Substitutions in a nanobody directed at a restriction-modification specificity subunit

The target was specificity subunit S of a type I restriction-modification system from Lactobacillaceae, possibly a single domain of it.

Target sequence: MKFSEFLDVRDGTHDSPKRVNIGKKLITTKNLEDNRIDFTNAKNISLNDFKRINERSKVDQFDILLSMIGTVGNVYQERSAFPDYAIKNLALLKFHGDELLSNWMNYYLQSKKGQSKIHQRLSGSTQQYISLTDLRNIEITLPNRDQMELCIKPLRYLDDLILKNNQINDNLVA

Starting nanobody (VHH) sequence, numbered sequentially along the chain: EVQLVESGGGLVQAGGSLRLSCVASGIIVFDDEMAWYRQPPGNERDWVATISVIGISYADSVKGRFTVSRDNAKNTLYLQMNSLEPEDTATYYCWDENNEIWGQGTLVTVSS

Modelled complex:
Amino acid sequence: MKFSEFLDVRDGTHDSPKRVNIGKKLITTKNLEDNRIDFTNAKNISLNDFKRINERSKVDQFDILLSMIGTVGNVYQERSAFPDYAIKNLALLKFHGDELLSNWMNYYLQSKKGQSKIHQRLSGSTQQYISLTDLRNIEITLPNRDQMELCIKPLRYLDDLILKNNQINDNLVA
Amino acid sequence: EVQLVESGGGLVQAGGSLRLSCVASGIIVFDDEMAWYRQPPGNERDWVATISVIGISYADSVKGRFTVSRDNAKNTLYLQMNSLEPEDTATYYCWDENNEIWGQGTLVTVSS
Repeated sequence: MKFSEFLDVRDGTHDSPKRVNIGKKLITTKNLEDNRIDFTNAKNISLNDFKRINERSKVDQFDILLSMIGTVGNVYQERSAFPDYAIKNLALLKFHGDELLSNWMNYYLQSKKGQSKIHQRLSGSTQQYISLTDLRNIEITLPNRDQMELCIKPLRYLDDLILKNNQINDNLVA
Repeated sequence: EVQLVESGGGLVQAGGSLRLSCVASGIIVFDDEMAWYRQPPGNERDWVATISVIGISYADSVKGRFTVSRDNAKNTLYLQMNSLEPEDTATYYCWDENNEIWGQGTLVTVSS
């Protein structure tokens, strides 16, 4: 199945709203790391620009961000109930609250097979990228929901342990 | 010397057209994210249009009238401005996001 046949695939803004001193964060590839967002260096944008951008690309719980330019293929699953940032030049996979599909897709996209599918569609010479059209046309064998549950259960357990470990480490560095 | 140089500004009647160019020298801007900004007299610099390898975008005030494009062979960014209005009067600046470089600006004056 193509991604477009079972996912709502969007992207963030391509606008360049001006920086403000106090406002909402605008997240780009520069801010996207392995399973985390670096808010510290993110640009602040006005509330008006934030609202306008979020009319079509609002990040909700269980949505997935995917980097499209520069370092292509970084994956971040949003697990917060009330995400409070806008996105630019990032793919946005909307799950509409479907946690099971989001969990499976998060692990699939980070897997060797998922990364291979993304990298097969890279374009560009001086700066590599994947277009929204190419993302939507990625073909995969989609498992049924019972198969998804069996697949993700041990991976969720390991990630929960890793998350707890990182929170301890972050507290020690502070 | 690294620089962006805008040209093509001038005086034009309302409803007219101009094409701005931004030529990069001392640096290659192929496939960079680049943008046009404008500064109306006595006002702050406002965003106009952005082009990157993954998308093109316009401010609402210029959508349908302005078109951003590039020619990598000439190391040049363009802004085609149609159906110009007196409110489009400004100094227009070229910006390269990847290298964080401003151009010197070119003045556009639209008379009624």

Every structure and every effect on binding described here came from computational prediction, and none was measured.

The first variant changed Ser57 to Arg in the nanobody's CDR2. The serine lay against the target's His14 and Asp15 and formed a hydrogen bond with Asp15. The substitution brought a large predicted loss, and the nanobody could no longer be placed on the target with confidence. Although arginine can pair with aspartate, there may have been too little room for so long a side chain.

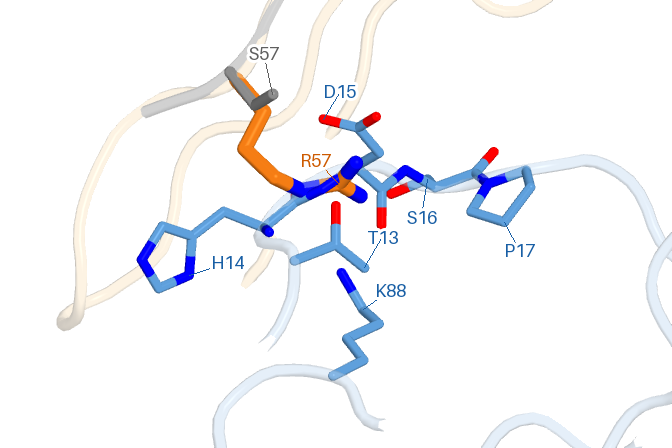
Ser57 to Arg, overlaid on the parent pose near target His14, Asp15 and Ser16, with the old side chain in gray, the new one in orange and target residues in blue. These views use one predicted model apiece and draw its polar contacts as dashes; some don't hold up in repeat predictions, and the text doesn't count them.

The next variant changed Ser57 to Met, placing an uncharged, flexible side chain beside the same target residues, His14 and Asp15. It was predicted to be strongly deleterious. No reliable binding mode emerged. Because methionine and arginine fared alike, charge was an unlikely common cause, and added length or removal of the serine hydroxyl was more plausible.

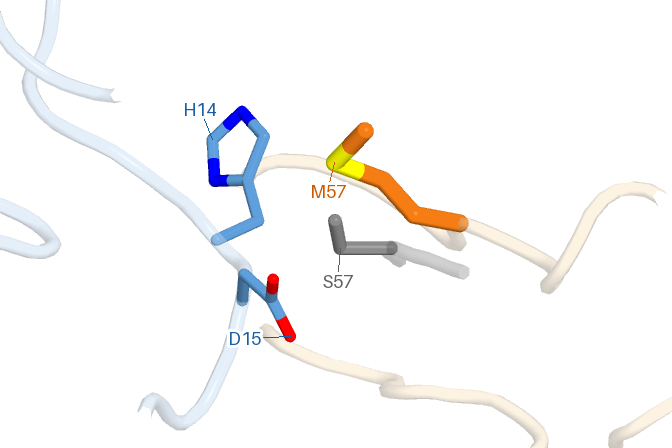
Ser57 to Met, with target His14 and Asp15.

Val53 to Tyr was then combined with Ser57 to Lys. Val53, also in CDR2, rested on the target's Ile69 and Tyr129, while Ser57 met His14 and Asp15. This variant was expected to be a much weaker binder, and its position on the target was uncertain. The tyrosine could not be judged separately, since the earlier results suggested that a long residue at position 57 might suffice to cause the loss.

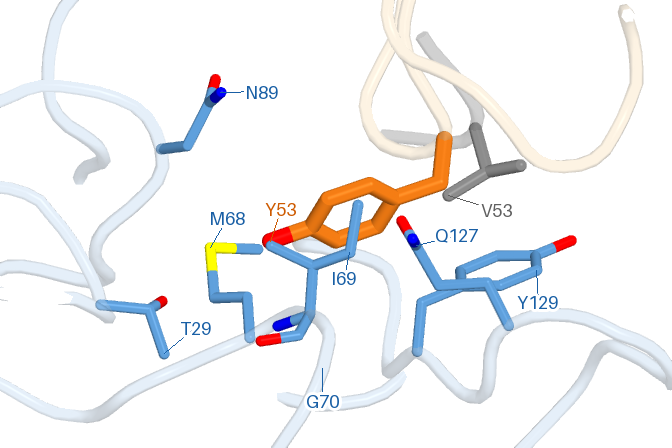
Val53 to Tyr, overlaid on the parent pose, with target residues including Ile69, Gln127 and Tyr129.

In CDR3, Glu97 to Lys reversed the charge of a residue that only grazed the target's Lys30. A large predicted loss followed, with no dependable model of the complex. The target's Lys88 was also in the vicinity, so the new lysine may have been repelled where the glutamate had been attracted. Electrostatic forces reach beyond direct contact, which could explain the sensitivity of so lightly engaged a residue.

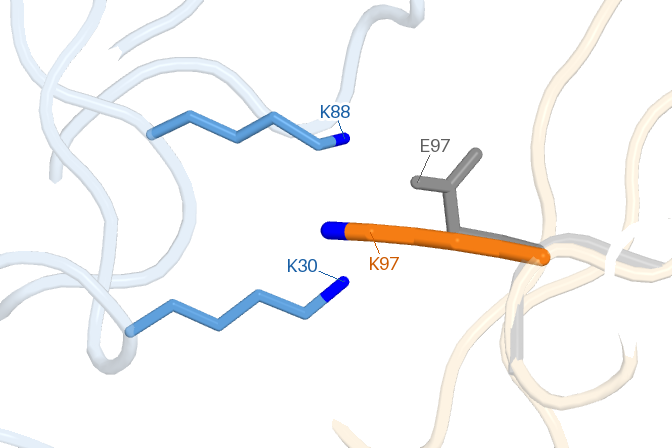
Glu97 to Lys, overlaid on the parent pose, with target Lys30 and Lys88.

Another variant paired Phe30 to Leu in CDR1 with Ser57 to Arg. Phe30 had marginal contact with the target's Thr126, and Ser57 held its hydrogen bond to Asp15. The pair was predicted to be highly deleterious and yielded no convincing docked structure. Arg57 had done the same alone, so the result revealed little about leucine at position 30.

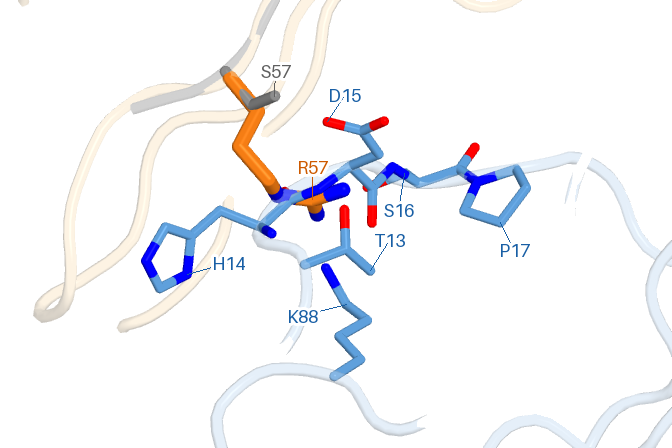
Ser57 to Arg from the double variant, overlaid on the parent pose near target His14, Asp15 and Ser16.

Ile28 to Asn replaced a hydrophobic CDR1 residue that had no persistent contact with the target. The result was a predicted gain, and this variant became the parent sequence. Asn28 made no lasting contact either, but the nanobody's Asp31 now lay against the target's Gln127. The polar residue may have shifted the preferred shape of CDR1, although the contacts alone did not establish a cause.

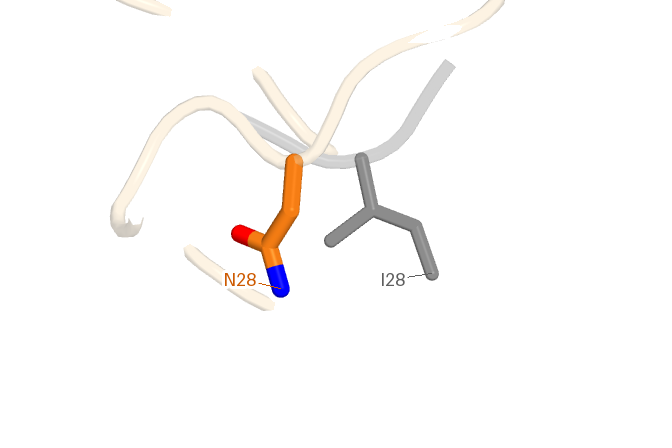
Ile28 to Asn, with no target residue near enough to be drawn.

On this background, Asp31 to Glu lengthened by one methylene group the side chain that touched the target's Gln127. The substitution was predicted to be neutral and was not retained. Glu31 formed hydrogen bonds with the target's Ser125 and Thr126 and with the backbone of Thr126 and Gln127, and it also packed against Thr126. Elsewhere, the backbone of the nanobody's Ile54 gained a hydrogen bond to His14. The cost of desolvating and ordering a longer charged side chain may have offset these additions.

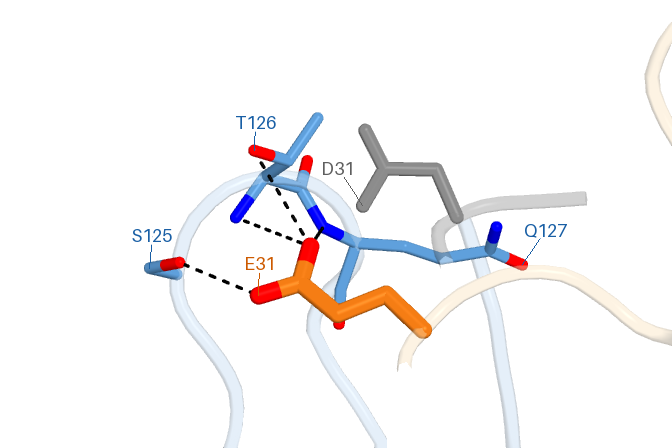
Asp31 to Glu, with target Ser125, Thr126 and Gln127.

Gly55 to Thr added a branched side chain at a CDR2 position that just brushed the target's His14. The variant was expected to be a far weaker binder. Thr55 did pack against His14, but the nanobody's Ile54 lost its contact with Asn89, and Ser57 no longer packed against Asp15. Glycine permits backbone conformations that threonine disfavors, so the new contact probably came at the price of a distorted loop.

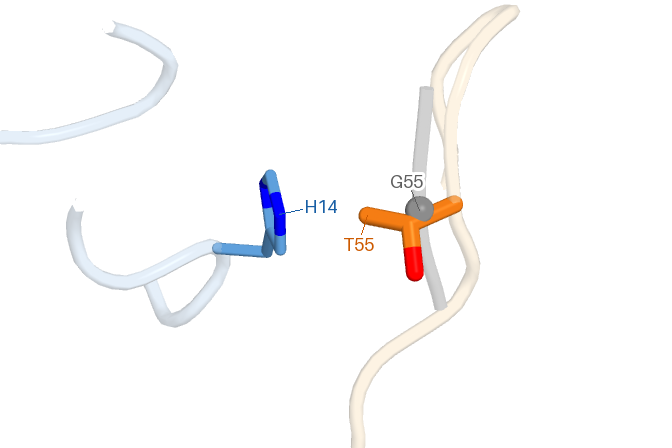
Gly55 to Thr, with target His14.

Val53 to Pro placed a ring where the valine had met the target's Ile69 and Tyr129. Predicted binding was essentially unchanged, and the parent sequence was kept. Proline touched the same residues, which suggested that the loop tolerated its constrained backbone and that one compact nonpolar side chain could stand in for another.

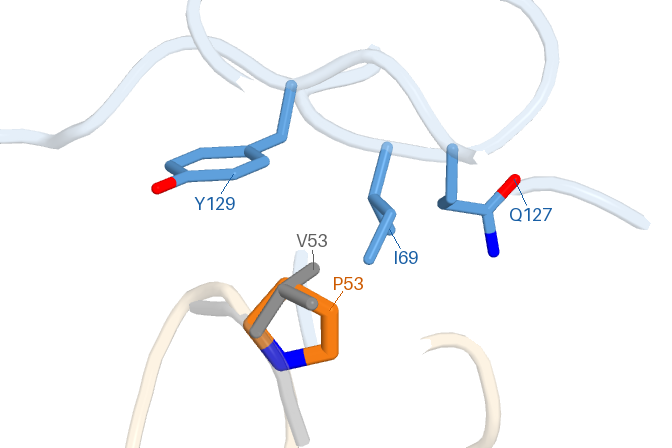
Val53 to Pro, with target Ile69, Gln127 and Tyr129.

Val53 to Leu was next introduced together with Ser57 to Gly, altering both the contact with the target's Ile69 and Tyr129 and that with His14 and Asp15. The combination was predicted to be beneficial, and both substitutions joined Asn28 in the parent sequence. Leu53 kept the valine's partners and also reached Gln127. Gly57 gave up the hydrogen bond to Asp15 and retained only glancing contact with that residue and His14, while the framework's Tyr37 lost its hydrogen bond to the backbone of the target's Ser16. Broader packing by leucine or relief of crowding by glycine could have outweighed these losses, but neither substitution was examined alone. The serine hydroxyl was evidently dispensable in this setting, which pointed to size as the difficulty with arginine, methionine and lysine.

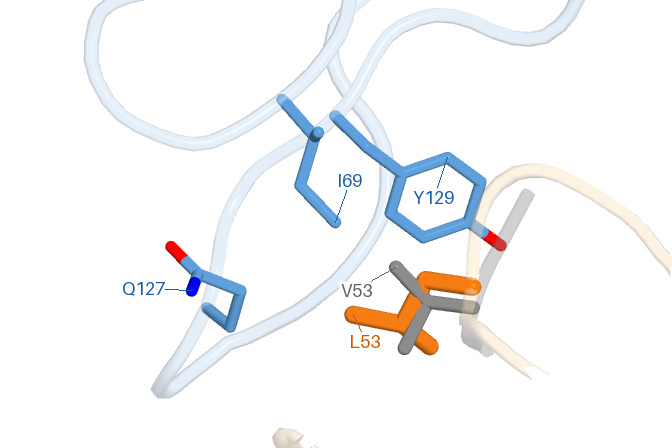
Val53 to Leu, with target Ile69, Gln127 and Tyr129.

Leu53 to Tyr then put an aromatic ring in place of the side chain that spanned the target's Ile69, Gln127 and Tyr129. This gave a predicted loss. Tyr53 still lay on Ile69 and Tyr129 but did not engage Gln127. Taken with valine and proline, the result suggested that this surface suited aliphatic groups of modest size better than a large, flat ring.

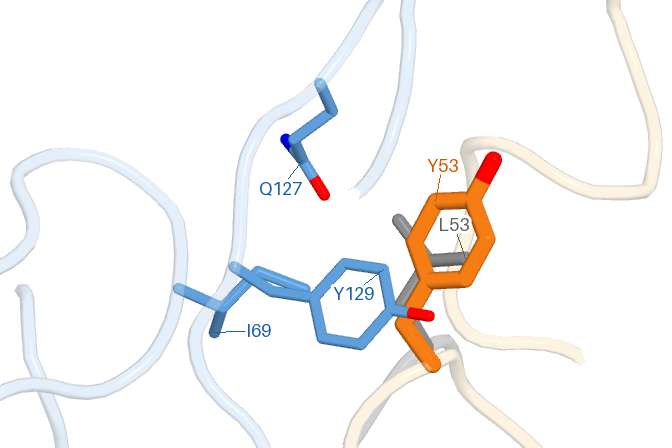
Leu53 to Tyr, with target Ile69, Gln127 and Tyr129.

Gly55 to Asn introduced a small polar side chain at the point of faint contact with the target's His14. The predicted loss was severe, and no bound arrangement could be assigned confidently. Asparagine often replaces glycine in turns, yet here it fared poorly, as threonine had. The position may have required glycine's flexibility, its lack of bulk, or both.

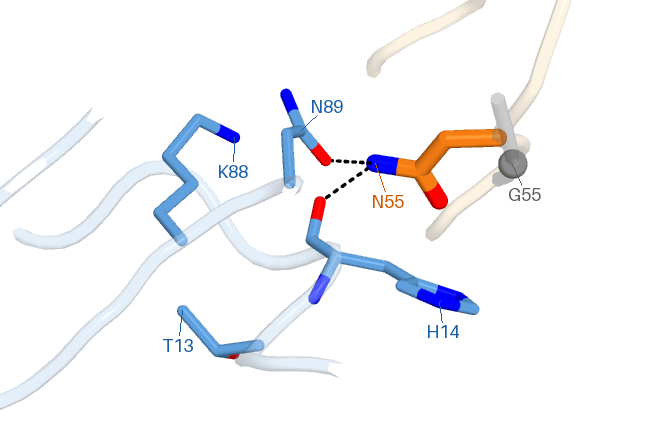
Gly55 to Asn, with target Thr13, His14, Lys88 and Asn89.

Ile54 to Tyr altered the CDR2 residue nestled among the target's His14, Met68, Ile69, Asn89 and Tyr129. A much weaker binder was expected. Tyr54 preserved most of these contacts but lost Tyr129, and the neighboring Leu53 no longer reached Gln127. The site apparently matched the branched shape of isoleucine, and accommodating a longer, rigid ring may have displaced the loop.

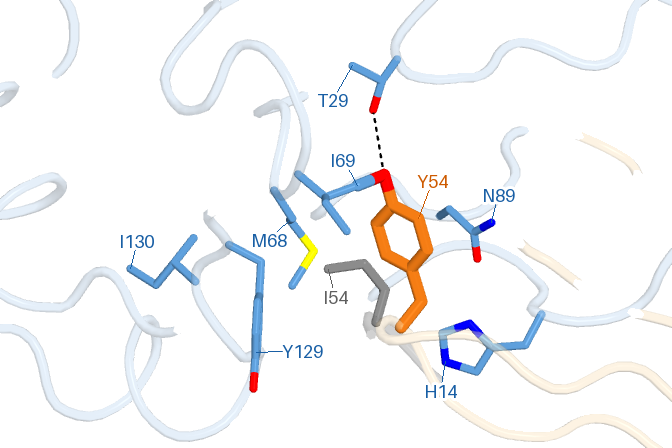
Ile54 to Tyr, with target residues including His14, Met68, Ile69, Asn89 and Tyr129.

Asp31 to Leu removed the charge from a CDR1 residue that by now lay against both Thr126 and Gln127 of the target. It was predicted to be deleterious. Leu31 retained only the contact with Thr126. Since glutamate had been tolerated here, this polar target loop probably favored an acidic, or at least polar, partner over a hydrocarbon of similar shape.

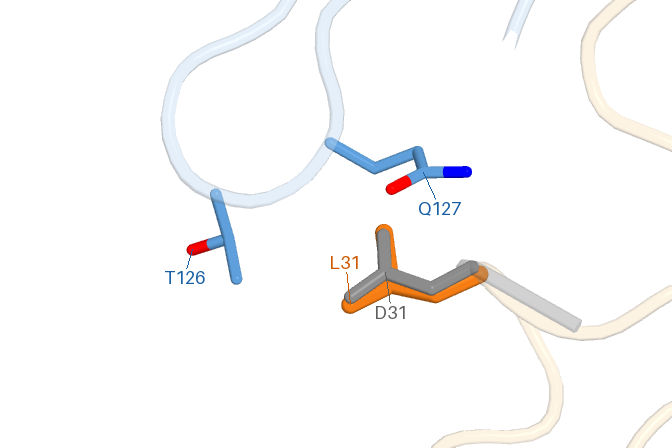
Asp31 to Leu, with target Thr126 and Gln127.

Thr50 to Asn was combined with Gly57 to Thr, both in CDR2. Thr50 formed a hydrogen bond with the target's Ser16, and Gly57 lightly touched His14 and Asp15. The outcome was a large predicted loss. Asn50 nevertheless kept the bond to Ser16, added one to the His14 backbone and packed against Asp15, while Thr57 lay on His14 and bonded to Asp15. The nanobody's Tyr37 and Glu97 also gained hydrogen bonds to Ser16, the former to its backbone. These contacts did not explain the result. Crowding or the burial of polar groups was a possible cause, but neither substitution could be singled out.

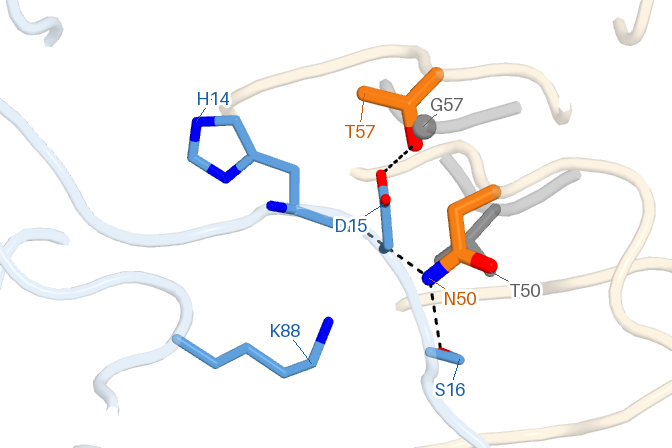
Thr50 to Asn and Gly57 to Thr, with target His14, Asp15, Ser16 and Lys88.

The best design overall carried Ile28 to Asn, Val53 to Leu and Ser57 to Gly, and it was expected to be a much stronger binder than the starting nanobody.

Final sequence: EVQLVESGGGLVQAGGSLRLSCVASGINVFDDEMAWYRQPPGNERDWVATISLIGIGYADSVKGRFTVSRDNAKNTLYLQMNSLEPEDTATYYCWDENNEIWGQGTLVTVSS

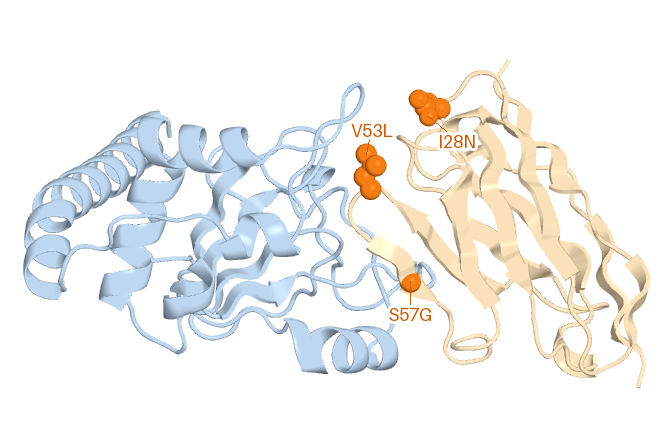
The final complex, with the target in pale blue, the nanobody in pale orange and the side chains that differ from the starting sequence as orange spheres.

In the confidently modelled final complex, the nanobody recognized a surface made of target loops. Its Ile54 sat among His14, Met68, Ile69, Asn89 and Tyr129, and Leu53 extended the packing across Ile69, Gln127 and Tyr129. Asp31 met the target's Thr126 and Gln127, and Thr50 bonded to Ser16. Glu33 formed a salt bridge with the target's Lys88 and a hydrogen bond with Asn89. From the framework, Glu44 paired with the target's Lys18, and Trp47 covered Asp15 and Ser16. Glu33, Glu44 and Trp47 were never varied, so the case for them rested on their contacts alone.

For this target, the predictions favored a compact CDR2 with aliphatic residues at positions 53 and 54, glycine at 55 and a very small residue at 57, the best combination being Leu53 with Gly57. They also favored an acidic residue at 31, glutamate over lysine at 97, and asparagine over isoleucine at 28, outside the contact surface. They disfavored tyrosine at 53 or 54, either side chain tried at 55, long side chains at 57, leucine at 31 and the pairing of Asn50 with Thr57. Preserving the fit of CDR2 and the acidic residues near the target's lysines appeared to matter more than adding hydrogen bonds.